Scientist: The site we're after mixes two kinds of surface. A greasy helix face sits beside a strand whose backbone can still hydrogen-bond, with lysines and glutamates around them. A binder has to bury oil, pair with backbone and respect charge all at once. The target is an FCP1 homology domain-containing protein from Flavobacteriaceae, and the binder is a nanobody, each numbered sequentially along its chain.

Target: MHKTVQNIILGRNKLCLLDLDHTLIYGSYAPTEKTELLFEHSQYLKVYKRPFVEEFIDFLNHFYTHIIVYTTAKKDYANRICNDLGIHALKILTRQDCKQKNNTYYKMFKSEWAKTYNSIHIVDDSPNVWLDTEYYDKQITFVVPKEFRGEADDMELLKLKELIKNIQILSKKVRLHSLLLHGIIP

Starting nanobody, the first parent: QVQLQESGGGLVQAGDSLRLSCAASGRTVSTLTMGWFRQAPGKEREFVAGIKWSGGSTHYADFVKGRFTISRDNVKNTVYLQMNSLKPEDTAVYYCAASSINLLVSGAILYMYWGQGTQVTVSS

Co-folded model of the target and the binder:
């Protein structure tokens, strides 16, 4: 309770809504030696990890108050990826948690997240699959990496890590300035 | 590889107009926040204008004072800067930049892709 109030004042109550496919990993039915293999899901489906993904996940695990994974993938596939990558997820939402419309799966933003967190980052290469986000423009920041397709020279996750850090730095400067103006800190 | 290529710079007289273009490849601008920055010799790179991908909201530096307009053409995957009523102090290399976040911000540190720049020279 006391810690939660401090987190709100200092902007520390942050949620990460985290995608898997094309953001952190690439599932391929074609045999390829593009980037490092994470695991073989079947004899036909191999899952490759994006370069620097372990460093990125370690960063996410420490930077955010909570991580919720939200994927259009099936439950067993998503659970295996999260476990193998070491994602400290509060919750893993999968295909059964999506809304299906015309053979497309959509991710439903939940109003309870906007009530709980003062800052919400959606890390997803496909921002258009998110529904019900338009009413929360002040709380939601979309962080949209380039779609990953197994390229061994991909640097996107290092760029995203720095971008997320820079959002925090600028946010702290604005929040500290406001606290000084209102006499909350000397 | 996301690449940004500026064009449309040149030498003009004070009061003239120019339109800069920024063609993007490797990724659609429809999921990028796009910005224009400029850098005069011996000065730091400074924000000129930005446009979000969602909603089309724009932001301009104070020195623009309504003279410049940023726009986007998602079909051509191109962003424009229309510069009117040019002044000698607008002389600079103009850079196109893009960010993976849907925030309209003036800080260069939040832009992760950069073009090589196009020279704009305004003579008096």

Colleague: Keep in mind that both structures and outcomes are computed, not measured: each effect comes from comparing how a structure prediction model scores the interfaces. Whether any of these designs really binds is unknown.

Scientist: Start with R27 in CDR1. Does R27I give this binder better predicted affinity for the target than the parent has?

Colleague: No, poorer affinity is predicted, so the parent stays. R27 forms a salt bridge with target E156, hydrogen-bonds to the backbone of V144 and packs against V144 and K146. I27 makes no steady contact. An uncharged side chain can't replace that salt bridge, which probably explains the loss.

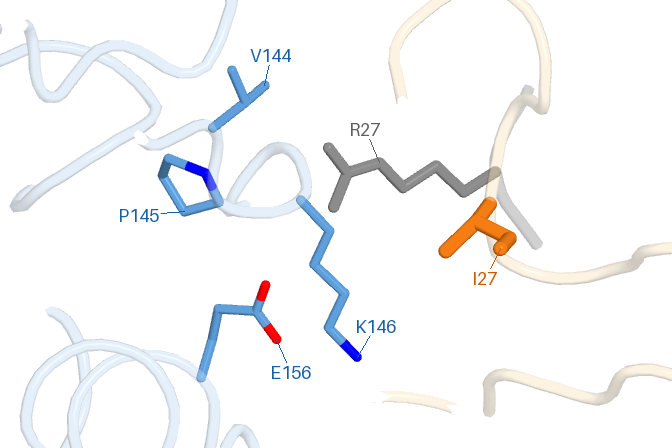
R27I in close-up, old side chain gray, new one orange, and target residues V144, P145, K146 and E156 blue. Each close-up shows one of several predicted models, with close polar atoms joined by dashes; the text counts only contacts that most of the models share.

Scientist: Now CDR3, with L110V and M112Y together. Is the double variant predicted to be a stronger binder than the parent?

Colleague: No, far weaker by prediction, and the parent is kept. L110 sits against L163, N166, I167 and L170 on the target helix, while M112 lies on K159. The model finds no pose it trusts for the variant, so its contacts can't be read. Valine is smaller than leucine and may fill the greasy patch less well, but the two mutations can't be separated.

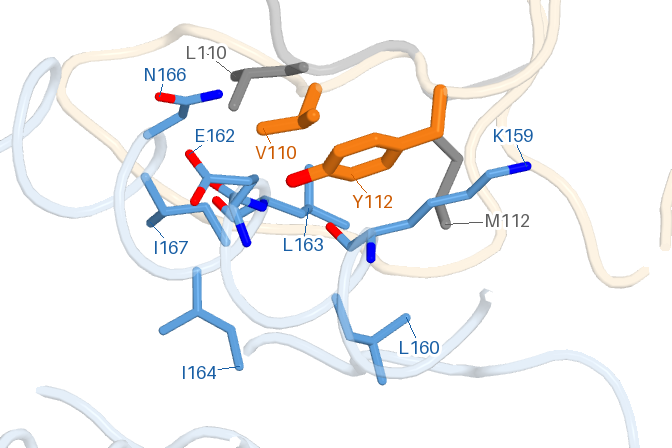
L110V and M112Y laid onto the earlier design's pose, near target residues including K159, L163, N166 and I167.

Scientist: Next, S54N in CDR2 with S100A in CDR3. Is this variant predicted to bind the target weaker than the parent, or stronger?

Colleague: Stronger, most likely, by prediction, and it becomes the new parent. S100 pairs backbone to backbone with V144, and its side chain also bonds to V144's backbone. A100 gives up the side-chain bond but keeps the backbone pairing. Residue 54 has no steady contact before or after, while binder Q1 gains a hydrogen bond to the backbone of D153. The contacts don't show which mutation matters.

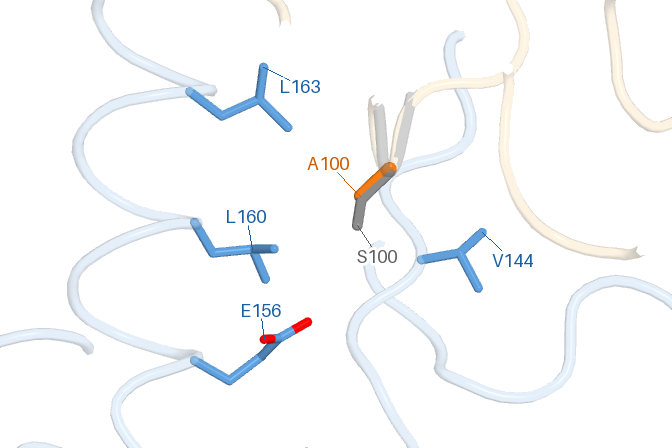
S100A in close-up, with target residues V144, E156, L160 and L163.

Scientist: Thinking about R27Q plus L110K on that parent. Worth it?

Colleague: Probably not; binding is predicted to fall a long way, and the parent stands. In the parent, R27 still has its salt bridge with E156, and L110 still lies on the oily helix face. The variant's pose is too uncertain to read. Q27 is neutral, and K110 would bring a charge to a greasy patch; either could hurt, and the step doesn't say which does.

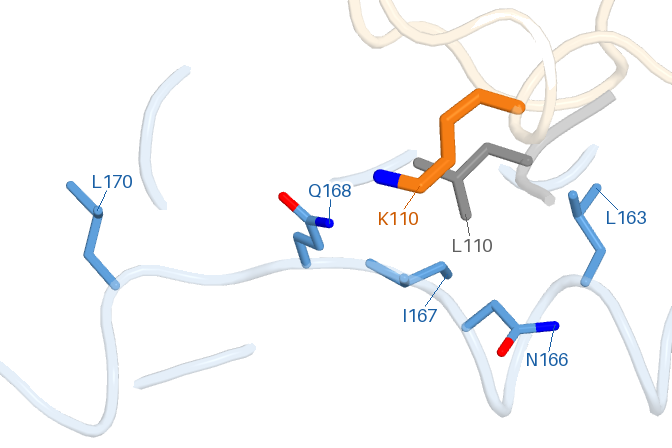
L110K in close-up, with target residues L163, N166, I167, Q168 and L170.

Scientist: Had S99I and I109V, both in CDR3, gone in together, would the binder be expected to hold onto the target more firmly?

Colleague: No, much less firmly, by prediction. The parent is unchanged. S99 only grazes L163, whereas I109 packs on N166 and L170 and its backbone hydrogen-bonds to N166. Again there is no reliable pose for the variant, so the contacts don't explain the drop or assign it to either mutation.

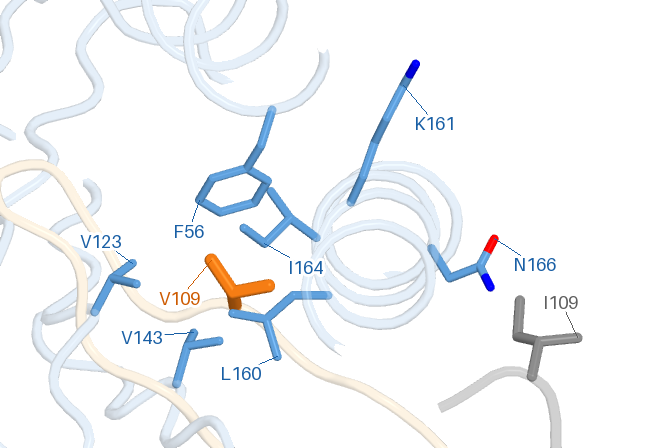
I109V laid onto the earlier design's pose, near target residues including V143, L160 and N166.

Scientist: What about T31S in CDR1 with M112V in CDR3? Does the pair give better predicted affinity than the parent has?

Colleague: No, far poorer affinity is predicted, and the parent carries on. T31 makes only light contact with P127 and V144, and M112 packs on K159. Both replacements are smaller, so lost packing is a fair guess, but without a dependable pose it stays a guess.

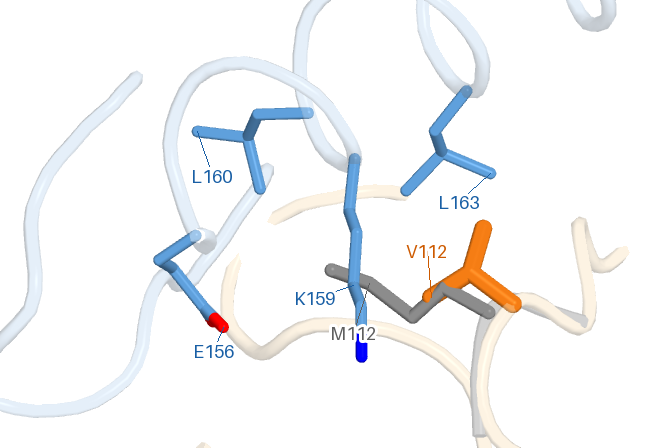
M112V laid onto the earlier design's pose, with target residues E156, K159, L160 and L163.

Scientist: G107E puts a charged side chain into CDR3. Is that variant predicted to be a stronger binder than the parent?

Colleague: Yes, stronger, according to the prediction, and it's the new parent. G107 has no steady contact; E107 packs on L170. Glycine has no side chain to offer, so the added reach probably helps. No salt bridge appears, so the contacts give the charge itself no clear role.

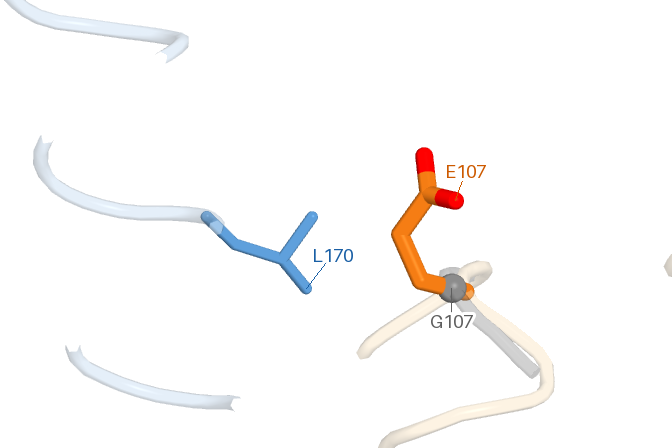
G107E in close-up, with target residue L170.

Scientist: From there, N102Y and L110I, both in CDR3. Is the pair predicted to be weaker than the parent, or stronger?

Colleague: Weaker, most likely, by prediction, and by a wide margin; the parent stays. N102 pairs with F142 backbone to backbone, and its side chain adds a bond to F142's backbone. Y102 keeps the pairing but loses the side-chain bond. I110 keeps L163 and N166 but loses I167 and L170, and M112 loses L160. Both changed positions give up contacts, so the blame can't be divided.

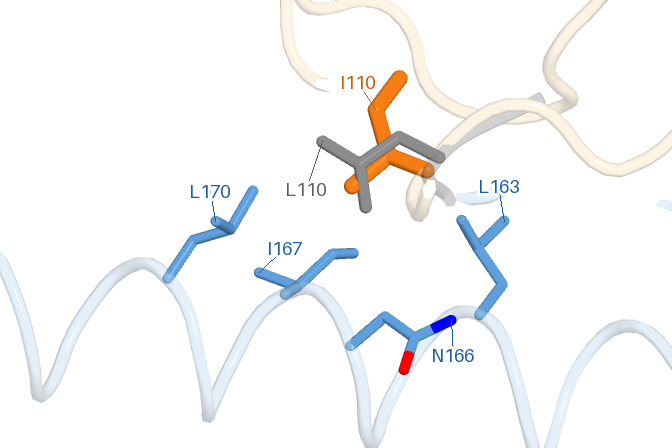
L110I in close-up, with target residues L163, N166, I167 and L170.

Scientist: N102T with L110M, then. Worth it?

Colleague: Probably not; a large fall in binding is predicted, and the parent holds. M110 touches the same four helix residues as L110 did. T102, though, loses both hydrogen bonds to F142 and only brushes T141 and F142. That makes the lost strand pairing the likelier cause, though the pair wasn't split.

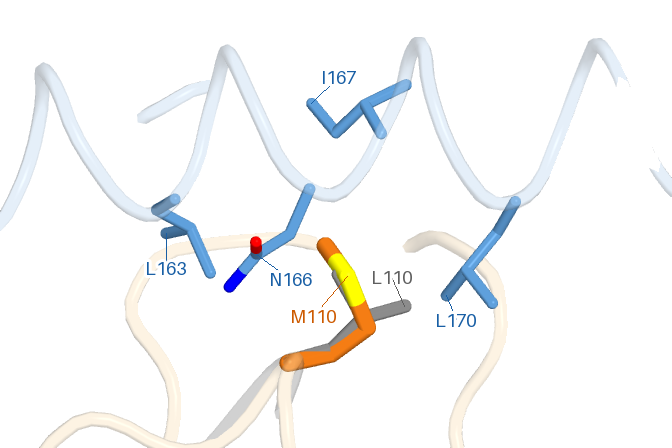
L110M in close-up, with target residues L163, N166, I167 and L170.

Scientist: Had I109L been made alone, would the binder be expected to hold on more firmly?

Colleague: No, about as firmly as before, by prediction, so the parent is kept. L109 retains the backbone hydrogen bond to N166 and the packing on N166, losing only steady contact with L170. Leucine and isoleucine are equally greasy and alike in size, which probably makes the swap tolerable.

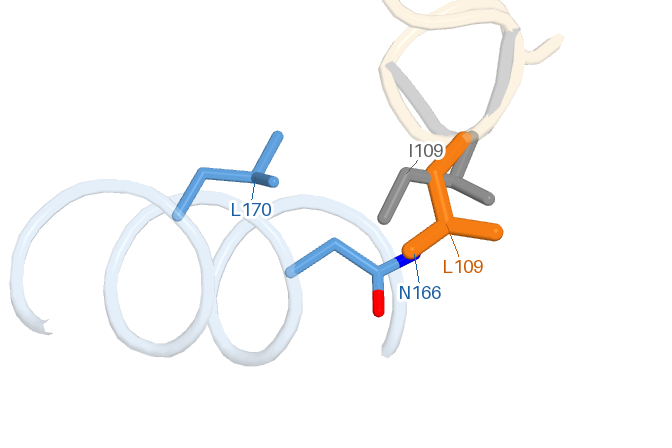
I109L in close-up, with target residues N166 and L170.

Scientist: Back to CDR1, with R27M and T31V. Does this pair give better predicted affinity than the parent?

Colleague: No, much poorer affinity is predicted, and the parent stays. M27 has no steady contact, so the salt bridge with E156 and the bond to V144's backbone are gone. V31 holds P127 and adds V144, but W53 loses V144. The missing charge at 27 is a plausible cause, though not an isolated one.

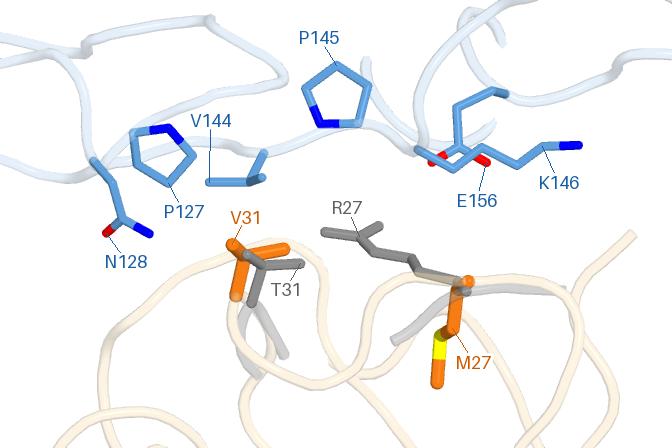
R27M and T31V in close-up, with target residues including P127, V144, K146 and E156.

Scientist: And T31Y with V105S, the latter in CDR3? Is that variant predicted to be a stronger binder than the parent?

Colleague: Yes, stronger, as predicted, and it becomes the parent. T31 and Y31 both pack on P127, but tyrosine is larger and aromatic, so it can probably cover more of the proline. Residue 105 touches nothing steadily before or after. Its share of the gain is unknown.

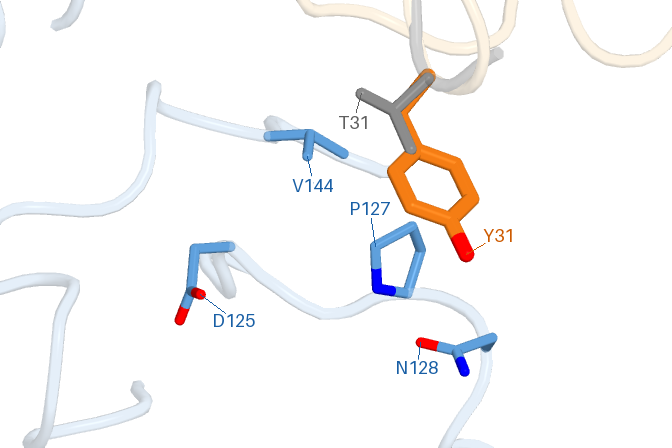
T31Y in close-up, with target residues D125, P127, N128 and V144.

Scientist: Now A100T on the new parent. Is it predicted to bind weaker, or stronger?

Colleague: Weaker, most likely, by prediction, and by a lot; the parent stands. Oddly, T100 keeps the backbone pairing with V144 and adds packing and a side-chain bond there. But R27 loses its salt bridge with E156, and I109 loses its backbone bond to N166. The bulkier residue may disturb its neighbors, and a new salt bridge from binder K52 to D137 doesn't make up for it.

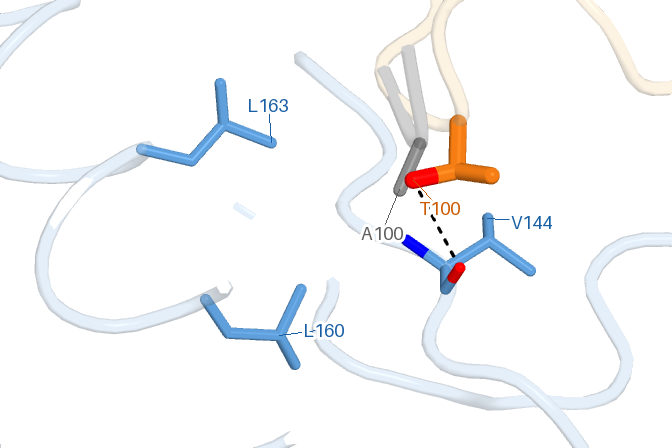
A100T in close-up, with target residues V144, L160 and L163.

Scientist: Thinking about W53Y in CDR2 with L110W. Worth it?

Colleague: Probably not; binding is predicted to fall sharply, and the parent is kept. W53 packs on F142 and V144, while Y53 only skims them. W110 keeps I167 and L170 but loses L163 and N166. Aromatic bulk seems a poor substitute for leucine here, though Y53 may share the blame.

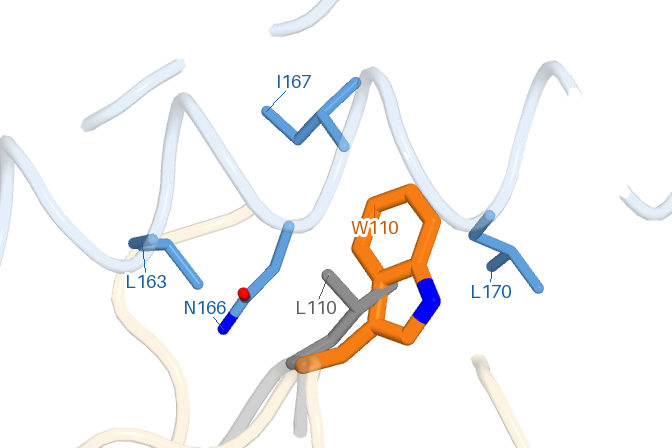
L110W in close-up, with target residues L163, N166, I167 and L170.

Scientist: Had G26Y been made, at the edge of CDR1, would the predicted grip be firmer?

Colleague: No, about the same, by prediction, so the parent doesn't change. G26 and Y26 both barely reach K146. Binder V2 gains packing on K146, with no predicted benefit. The larger side chain finds no steady contact of its own.

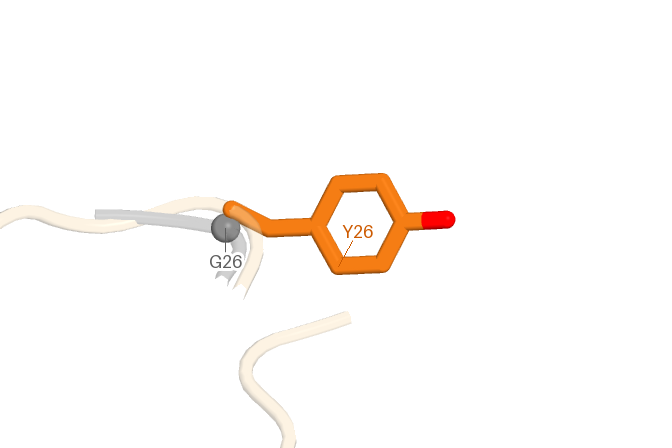
G26Y in close-up, where no target residue is close enough to be drawn.

Scientist: Y31L with W53V swaps two aromatics for aliphatics. Better predicted affinity than the parent?

Colleague: No, far poorer affinity is predicted, and the parent remains. L31 loses P127, V53 loses F142 and V144, and R27 trades its salt bridge with E156 for one with E147. Losing both flat aromatic surfaces probably hurts, but their shares can't be told apart.

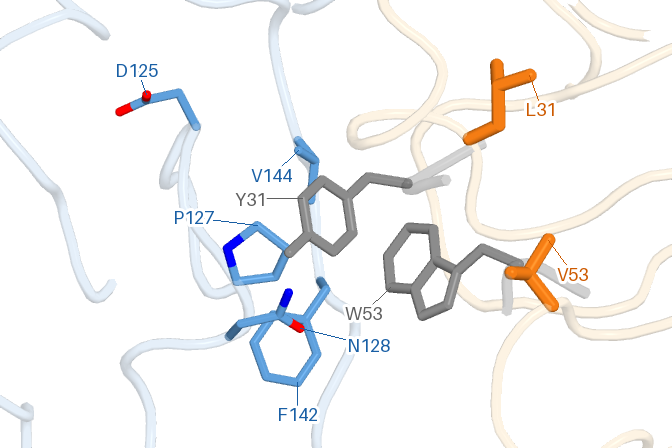
W53V and Y31L in close-up, with target residues including P127, F142 and V144.

Scientist: Y31V on its own, then. Is it predicted to be a stronger binder than the parent?

Colleague: No, weaker, the prediction says, so the parent is retained. Y31 packs on P127; V31 has no steady contact, and V2's new packing on K146 doesn't compensate. With nothing else changed, the predicted loss belongs to this mutation, probably because valine is too small to replace the ring.

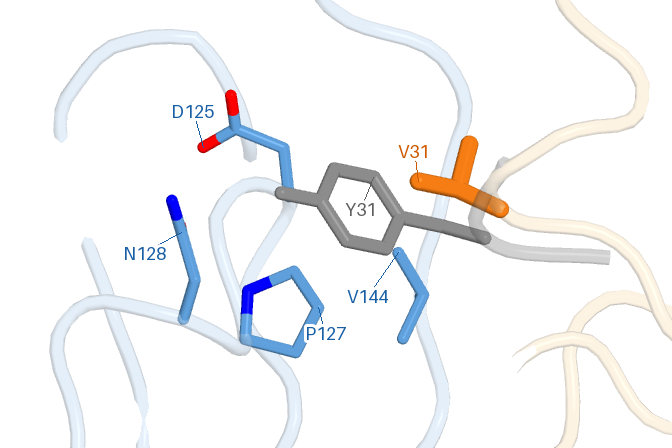
Y31V in close-up, with target residues D125, P127, N128 and V144.

Scientist: So where does that leave us?

Colleague: The overall best is the parent carrying T31Y, S54N, S100A, V105S and G107E, predicted to bind far better than the start.

Final design: QVQLQESGGGLVQAGDSLRLSCAASGRTVSYLTMGWFRQAPGKEREFVAGIKWNGGSTHYADFVKGRFTISRDNVKNTVYLQMNSLKPEDTAVYYCAASAINLLSSEAILYMYWGQGTQVTVSS

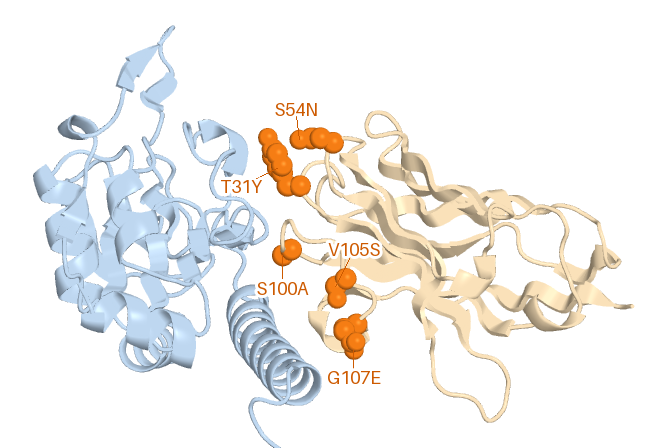
The whole final complex, target pale blue and binder pale orange, with side chains that differ from the start as orange spheres.

Scientist: What does this target want from a binder, then?

Colleague: The predictions favor a greasy CDR3 against the helix. L110 covers L163, N166, I167 and L170, and every replacement tried there fell far behind, though always alongside another mutation. I109 tolerates leucine; valine was tried only in company. M112 also looks worth keeping, with the same doubt.

Along the strand, they favor N102 bonded to F142 and a small residue at 100 paired with V144: alanine did well, while threonine alone cost a lot. At 27, keep arginine's positive charge for E156; isoleucine alone was worse. Tyrosine at 31 suits P127, and W53 probably belongs over F142 and V144, though it was never tested alone. E107 adds useful contact with L170.

What to avoid is a neutral side chain at 27, extra bulk at 100, or a small aliphatic at 31. New contacts aren't enough by themselves: A100T gained several and was still predicted to bind far worse.